# Shaping a nanobody interface against a Bacillota acetyltransferase

The target is an acetyltransferase from Bacillota: MEYKEGKNRIYAVNDEGTEVGEVTFVPTGEDMFIIDHTGVDDVARGQGIAQELVKRAVEKAKTEGKKIIPLCPFAKSEFSKKPEYQAVQADK

The starting nanobody, numbered sequentially rather than by an antibody scheme: QVQLQESGGGLVQAGGSLRLSCAVSGIIFSDYNMYWYRQAPGKQRELVAIIATDGIAFYADSAKGRFTISRDNTKNTVYLQMDNLKPEDTAVYYCNAKEELNEYWGQGTQVTVSS

In silico complex, binder last:
Amino acid sequence: MEYKEGKNRIYAVNDEGTEVGEVTFVPTGEDMFIIDHTGVDDVARGQGIAQELVKRAVEKAKTEGKKIIPLCPFAKSEFSKKPEYQAVQADK
Amino acid sequence: QVQLQESGGGLVQAGGSLRLSCAVSGIIFSDYNMYWYRQAPGKQRELVAIIATDGIAFYADSAKGRFTISRDNTKNTVYLQMDNLKPEDTAVYYCNAKEELNEYWGQGTQVTVSS
């Protein structure tokens, strides 16, 4: 599984070159972005892809000095479970 | 064929109100997050508001307290109620629908706020 960055997204590509999941962002303000969607194709579920996508979004925020607003339900759940993600969360 | 059609724009005096609508066809509307963006001349397109599939809304700082996003899944329509309008709200307003790997945009509706 390979993870790639696109314009306002990070996406997962399987060994066959097929995109099977993504996390998408909406920039807001100068130093924040919203995670507005996290999705994984049904056939690729259960492999930790969505968790890895959100993890990479958190790493992106740290590298860019930005904060995250986790809007989508999956991202909200991940931020609630993982205190280390809360370091980049805008206004808990 | 997927269509997003905005309406409700126009000329309004500062302090006034407008309600934008975006009628959506060709998708399962309830599966899509719905967005309002705007773009003023010479500026980048910017987020105004989001309403998620579960009905939770988010507002950009420029919209907080003045704008309200809502959706009616029985009419496949998203709305933006804009109150206390200011000249800086003058822009083309775009409706956007996004789920999983699919994203669609409307043609835009002009909002002009005179001082």
């Amino acid at each position: 599984m390979e993870y790639k960055e696109g314009k306002n997204r990070i996406y997962a590509v399987n060994d066959e070159g097929t995109e099977v999941g993504e996390v998408t962002f909406v920039p807001t303000g100068e130093d924040m972005f919203i995670i507005d969607h996290t999705g994984v194709d049904d056939v690729a579920r259960g492999q930790g892809i969505a968790q890895e996508l959100v993890k990479r979004a958190v790493e992106k925020a740290k590298t860019e000095g930005k904060k995250i607003i986790p809007l989508c339900p999956f991202a909200k759940s991940e931020f609630s479970k993982k205190p280390e993600y809360q370091a980049v969360q805008a206004d808990k | 064929q997927v269509q997003l059609q905005e309406s409700g724009g126009g000329l309004v005096q500062a302090g006034g109100s407008l309600r934008l609508s975006c009628a959506v066809s060709g998708i399962i509307f309830s599966d899509y997050n719905m967005y309002w963006y705007r773009q003023a001349p010479g500026k980048q397109r910017e987020l105004v508001a989001i309403i998620a599939t579960d009905g939770i809304a988010f507002y950009a700082d420029s919209a907080k307290g003045r704008f309200t996003i809502s959706r009616d899944n029985t009419k496949n329509t998203v709305y933006l109620q804009m109150d206390n309008l200011k000249p800086e709200d003058t822009a083309v307003y775009y409706c956007n629908a996004k789920e999983e790997l699919n994203e669609y945009w409307g043609q835009g509706t002009q909002v002009t706020v005179s001082s």

All structures and changes in binding here come from computational prediction, not from laboratory measurement.

## CDR1 and the target's D36

The first variant carries Y35L. The binder's Y35 lies against D36, on a target strand, and hydrogen-bonds to it. The variant is predicted to bind worse than the starting design, which remains the incumbent. Leucine cannot form that bond, but no reliable pose emerges to confirm this explanation.

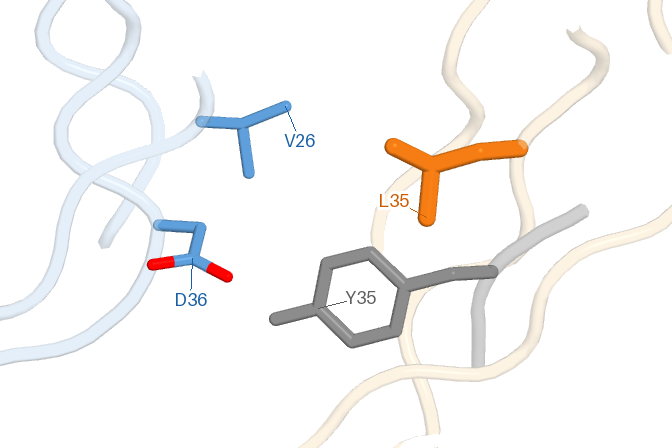
Y35L near target V26 and D36, with the old side chain gray, the new one orange and target residues blue. Dashes in these pictures mark polar contacts in a single prediction; the description keeps to bonds found in a majority of the models.

N33K replaces an asparagine that hydrogen-bonds to the backbone of target D36. Predicted affinity is lower. The complex again cannot be modelled with confidence, though a long lysine may be unable to reproduce the short amide's bond.

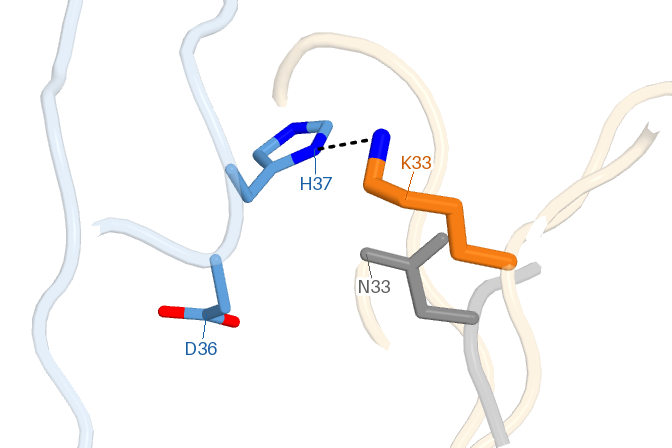
N33K with target D36 and H37.

## CDR2 and the hydrophobic patch

I56L alters a side chain that only grazes target L71 and K76. The substitution is computed to be unfavorable. With the pose uncertain, the contacts cannot explain why so conservative a change matters.

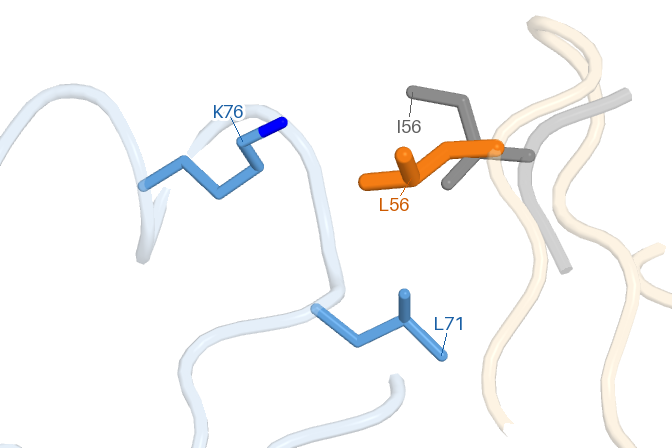
I56L beside target L71 and K76.

F58V removes a ring that rests on target I34, I69 and L71. This variant is predicted to bind better and becomes the incumbent. Valine keeps all three partners, and the binder's I56 now settles against L71. A smaller hydrophobic group probably lets CDR2 sit more closely on the patch.

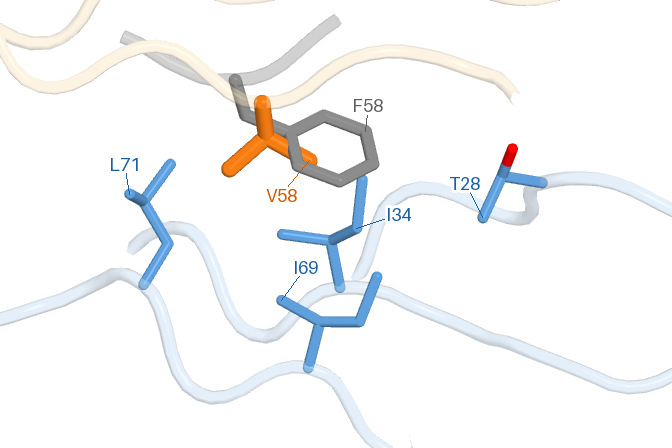
F58V among target T28, I34, I69 and L71.

## CDR3 and the target's H37

E100H changes a glutamate that leans on target H37, close to the negative charge of target D41. Predicted affinity is essentially unchanged, so the glutamate stays. Histidine removes the repulsion and adds a hydrogen bond to H37, with no evident net benefit.

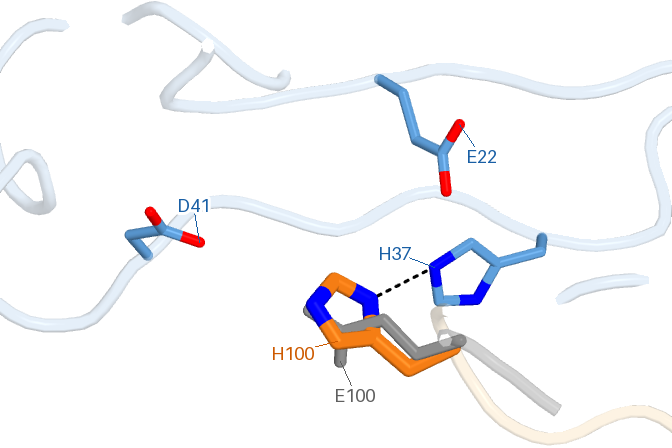
E100H with target E22, H37 and D41.

E100T replaces the same glutamate beside H37 with a short, branched, polar residue. It is inferior by the score. Threonine touches and hydrogen-bonds to H37 just as histidine does, so these contacts do not account for the difference.

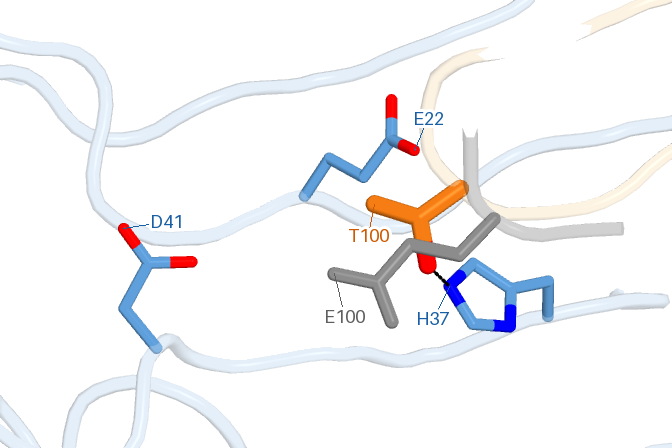
E100T near target E22, H37 and D41.

E100G removes the side chain lying on H37 altogether. This is expected to enhance affinity and is carried forward. Glycine only brushes target E22 and H37. Since histidine and threonine also remove the charge, the gain more likely reflects reduced bulk or greater backbone freedom.

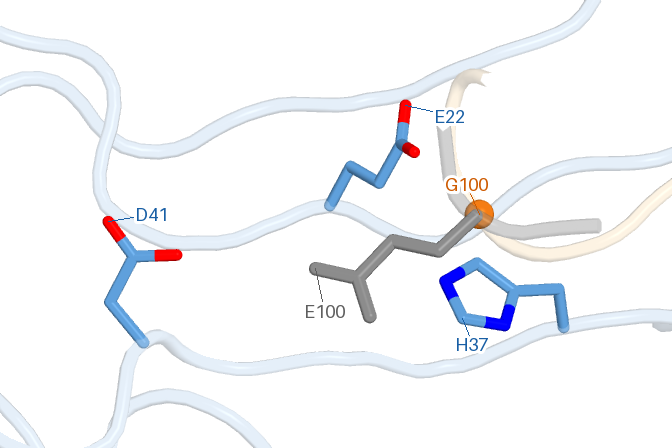
E100G alongside target E22, H37 and D41.

## Polar contacts across the loops

Y35F deletes just the hydroxyl through which the binder's tyrosine bonds to target D36. Predicted affinity is lower than the incumbent's. The ring now rests on target V26, while binder L47 loses contact with V26, and binder I50 and I56 lose target L71. The hydroxyl may hold this large ring in a position that suits the neighboring packing.

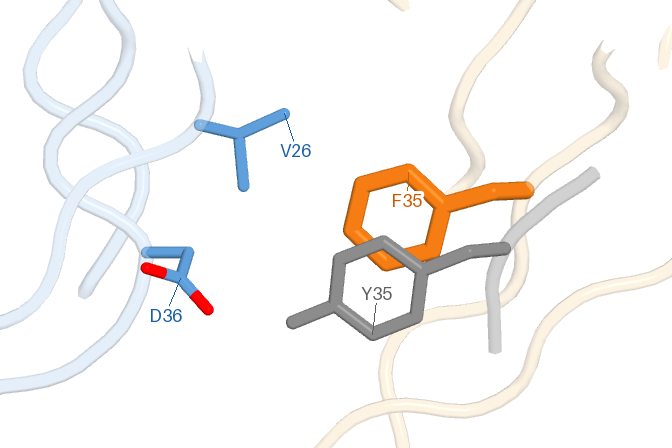
Y35F with target V26 and D36.

I56D puts a carboxylate in place of the isoleucine lying against target L71. The variant is predicted to bind far better and takes over as incumbent. Aspartate retains the L71 contact and forms salt bridges with target K76 and K92. Charge complementarity is the likely reason, as lysines border the hydrophobic patch and an acid here can reach both.

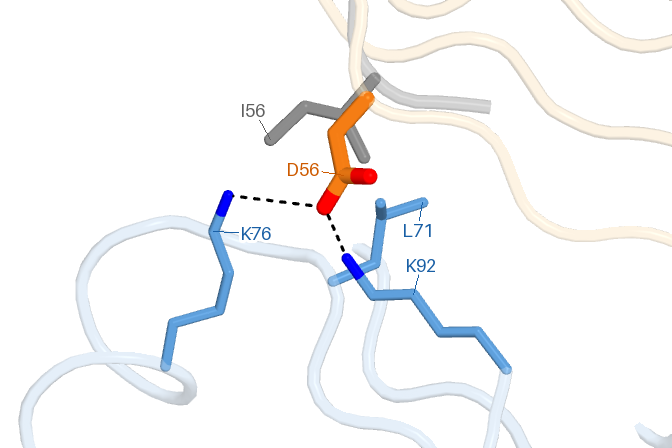
I56D among target L71, K76 and K92.

N102F changes a CDR3 residue that has no persistent contact with the target. It is computed to be neutral and is not kept. Phenylalanine finds no lasting partner either, presumably because it lies too far from the target surface.

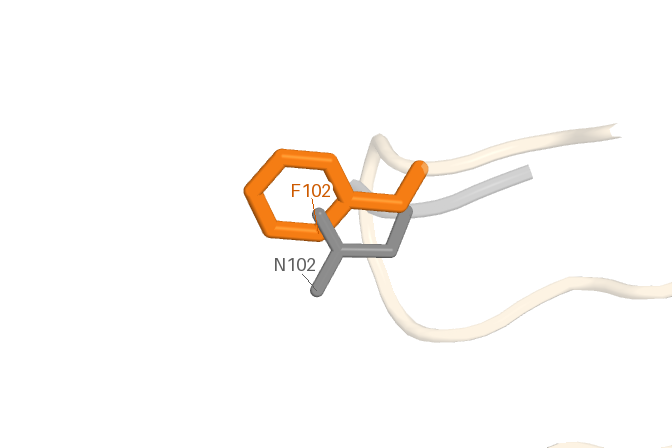
N102F, with no target residue near enough to draw.

N33R/K98H changes two partners of target D36: N33 bonds to its backbone, and K98, in CDR3, forms a salt bridge with its side chain. The pair is expected to reduce affinity. R33 contacts D36 and H37 and takes over the salt bridge, while H98 has no stable contact. A bridge from position 33 may not make up for both original interactions, although neither substitution is tested alone.

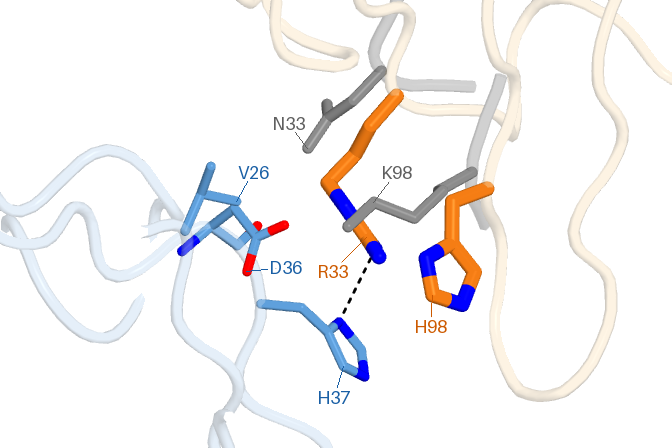
N33R/K98H near target V26, D36 and H37.

## The target's strands and the L71 loop

Y35I/E99L replaces the tyrosine bonded to target D36 and a CDR3 glutamate with no regular target partner. The combination is superior by the score, and both substitutions join the incumbent. I35 only skims target V26, but L99 now lies on H37. Binder K98 gains contact with target V26 and binder L101 with target R9, while binder L47 and I50 leave V26 and I50 also leaves target I34. Closer CDR3 packing may outweigh the lost hydrogen bond, but the credit cannot be assigned to either substitution.

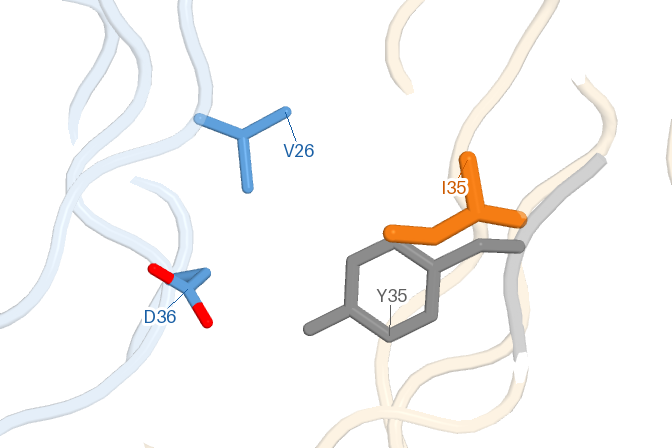
Y35I with target V26 and D36.

N33S/K98G shortens the asparagine bonded to the backbone of target D36 and removes the lysine that pairs with D36 and touches V26. Predicted affinity is much lower. S33 and G98 scarcely reach D36, and binder L101 loses R9, although binder V58 gains contact with L71. Releasing both holds on D36 is the probable cause, with the share of each unknown.

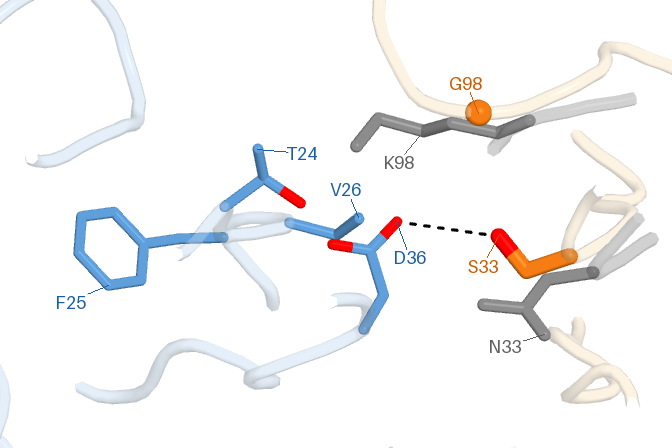
N33S/K98G beside target T24, F25, V26 and D36.

D56K/G100L alters the aspartate that touches target L71 and bridges K76 and K92, along with the glycine that lightly meets target E22, T24, D36 and H37. The variant is computed to be strongly unfavorable. K56 loses both bridges and brings a positive charge near K76. Binder D54 also loses its bridge to K76, and binder V58 its contact with K92. Meanwhile, L100 presses against E22, T24 and H37. Charge reversal is a plausible cause, but crowding at position 100 could contribute.

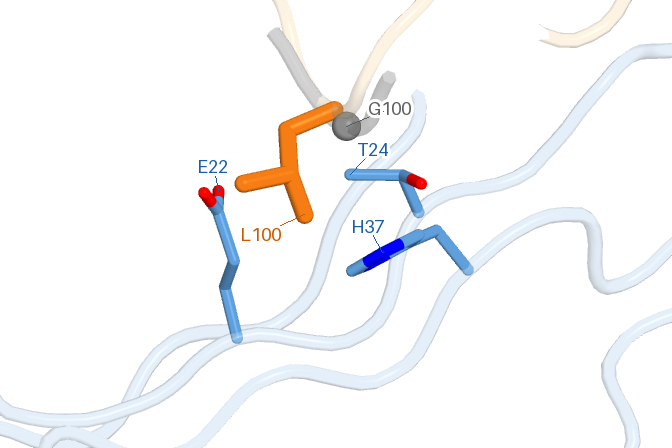
G100L with target E22, T24 and H37.

A52L/L101Q enlarges a CDR2 alanine resting on target L71 and swaps the leucine against target R9 for a polar residue. Predicted binding is about the same, and the incumbent stands. L52 reaches target C72 as well as L71, and Q101 stays on R9. Binder V58 gains L71 as I50 loses it, while K98 adds a hydrogen bond to target T24 and packing against D36. The extra contacts may be worth little, or the two substitutions may offset each other.

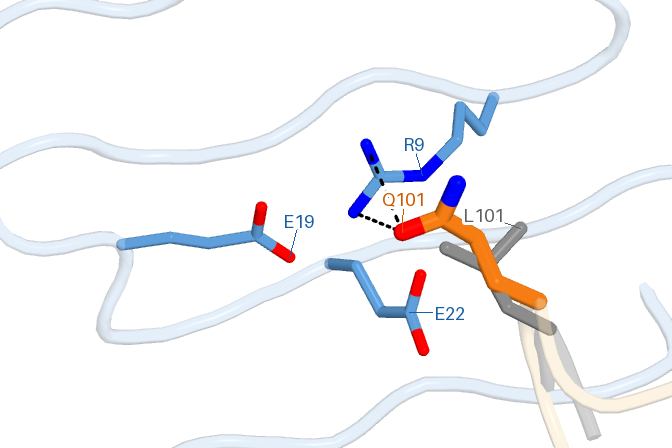
L101Q near target R9, E19 and E22.

I35V trims a side chain in only marginal contact with target V26. It is equivalent by the score, so isoleucine is retained. Valine has no consistent target contact, and binder K98 adds packing against D36. In this background, position 35 seems to contribute little directly.

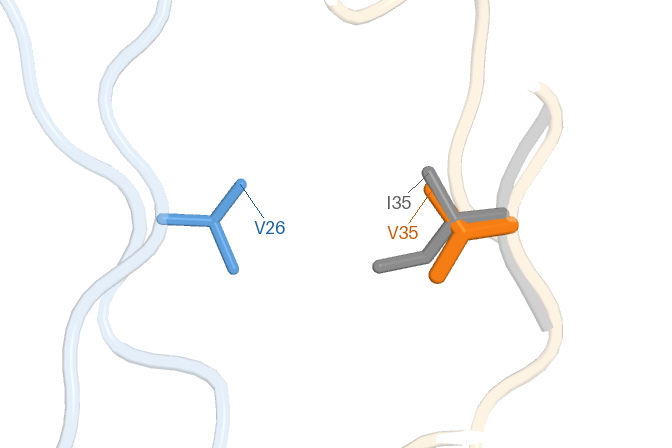
I35V beside target V26.

## What the target wants from a binder

The best design overall carries Y35I/I56D/F58V/E99L/E100G. Its interface is modelled with confidence, and it is predicted to bind far better than the starting nanobody.

Its sequence is: QVQLQESGGGLVQAGGSLRLSCAVSGIIFSDYNMIWYRQAPGKQRELVAIIATDGDAVYADSAKGRFTISRDNTKNTVYLQMDNLKPEDTAVYYCNAKLGLNEYWGQGTQVTVSS

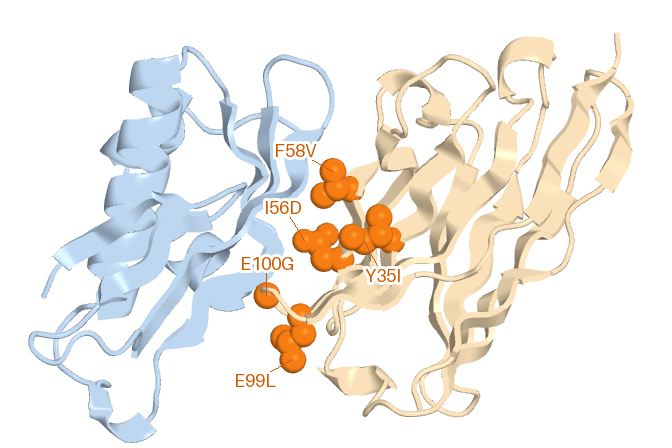
The whole final complex, with the target pale blue, the binder pale orange and side chains that differ from the start as orange spheres.

In CDR2, the predictions favor hydrophobic packing bordered by negative charge. Binder I50, A52 and V58 cover the target's I34, I69 and L71 patch, with valine preferred to phenylalanine at 58. Binder D54 pairs with target K76, and D56 with both K76 and K92.

On the strands, the predictions favor asparagine at binder position 33 and lysine at 98, which hold target D36 by its backbone and side chain. Glycine is the preferred residue of those tried at 100, flanked by L99 on target H37 and L101 on target R9. Isoleucine or valine serves at 35 alongside L99, whereas leucine and phenylalanine each fall short of tyrosine in designs that retain E99.

The predictions argue against replacing N33 and K98 together, and against combining a positive charge at 56 with bulk at 100. Added contacts do not reliably raise predicted affinity, and an aromatic ring at 102 offers no computed gain.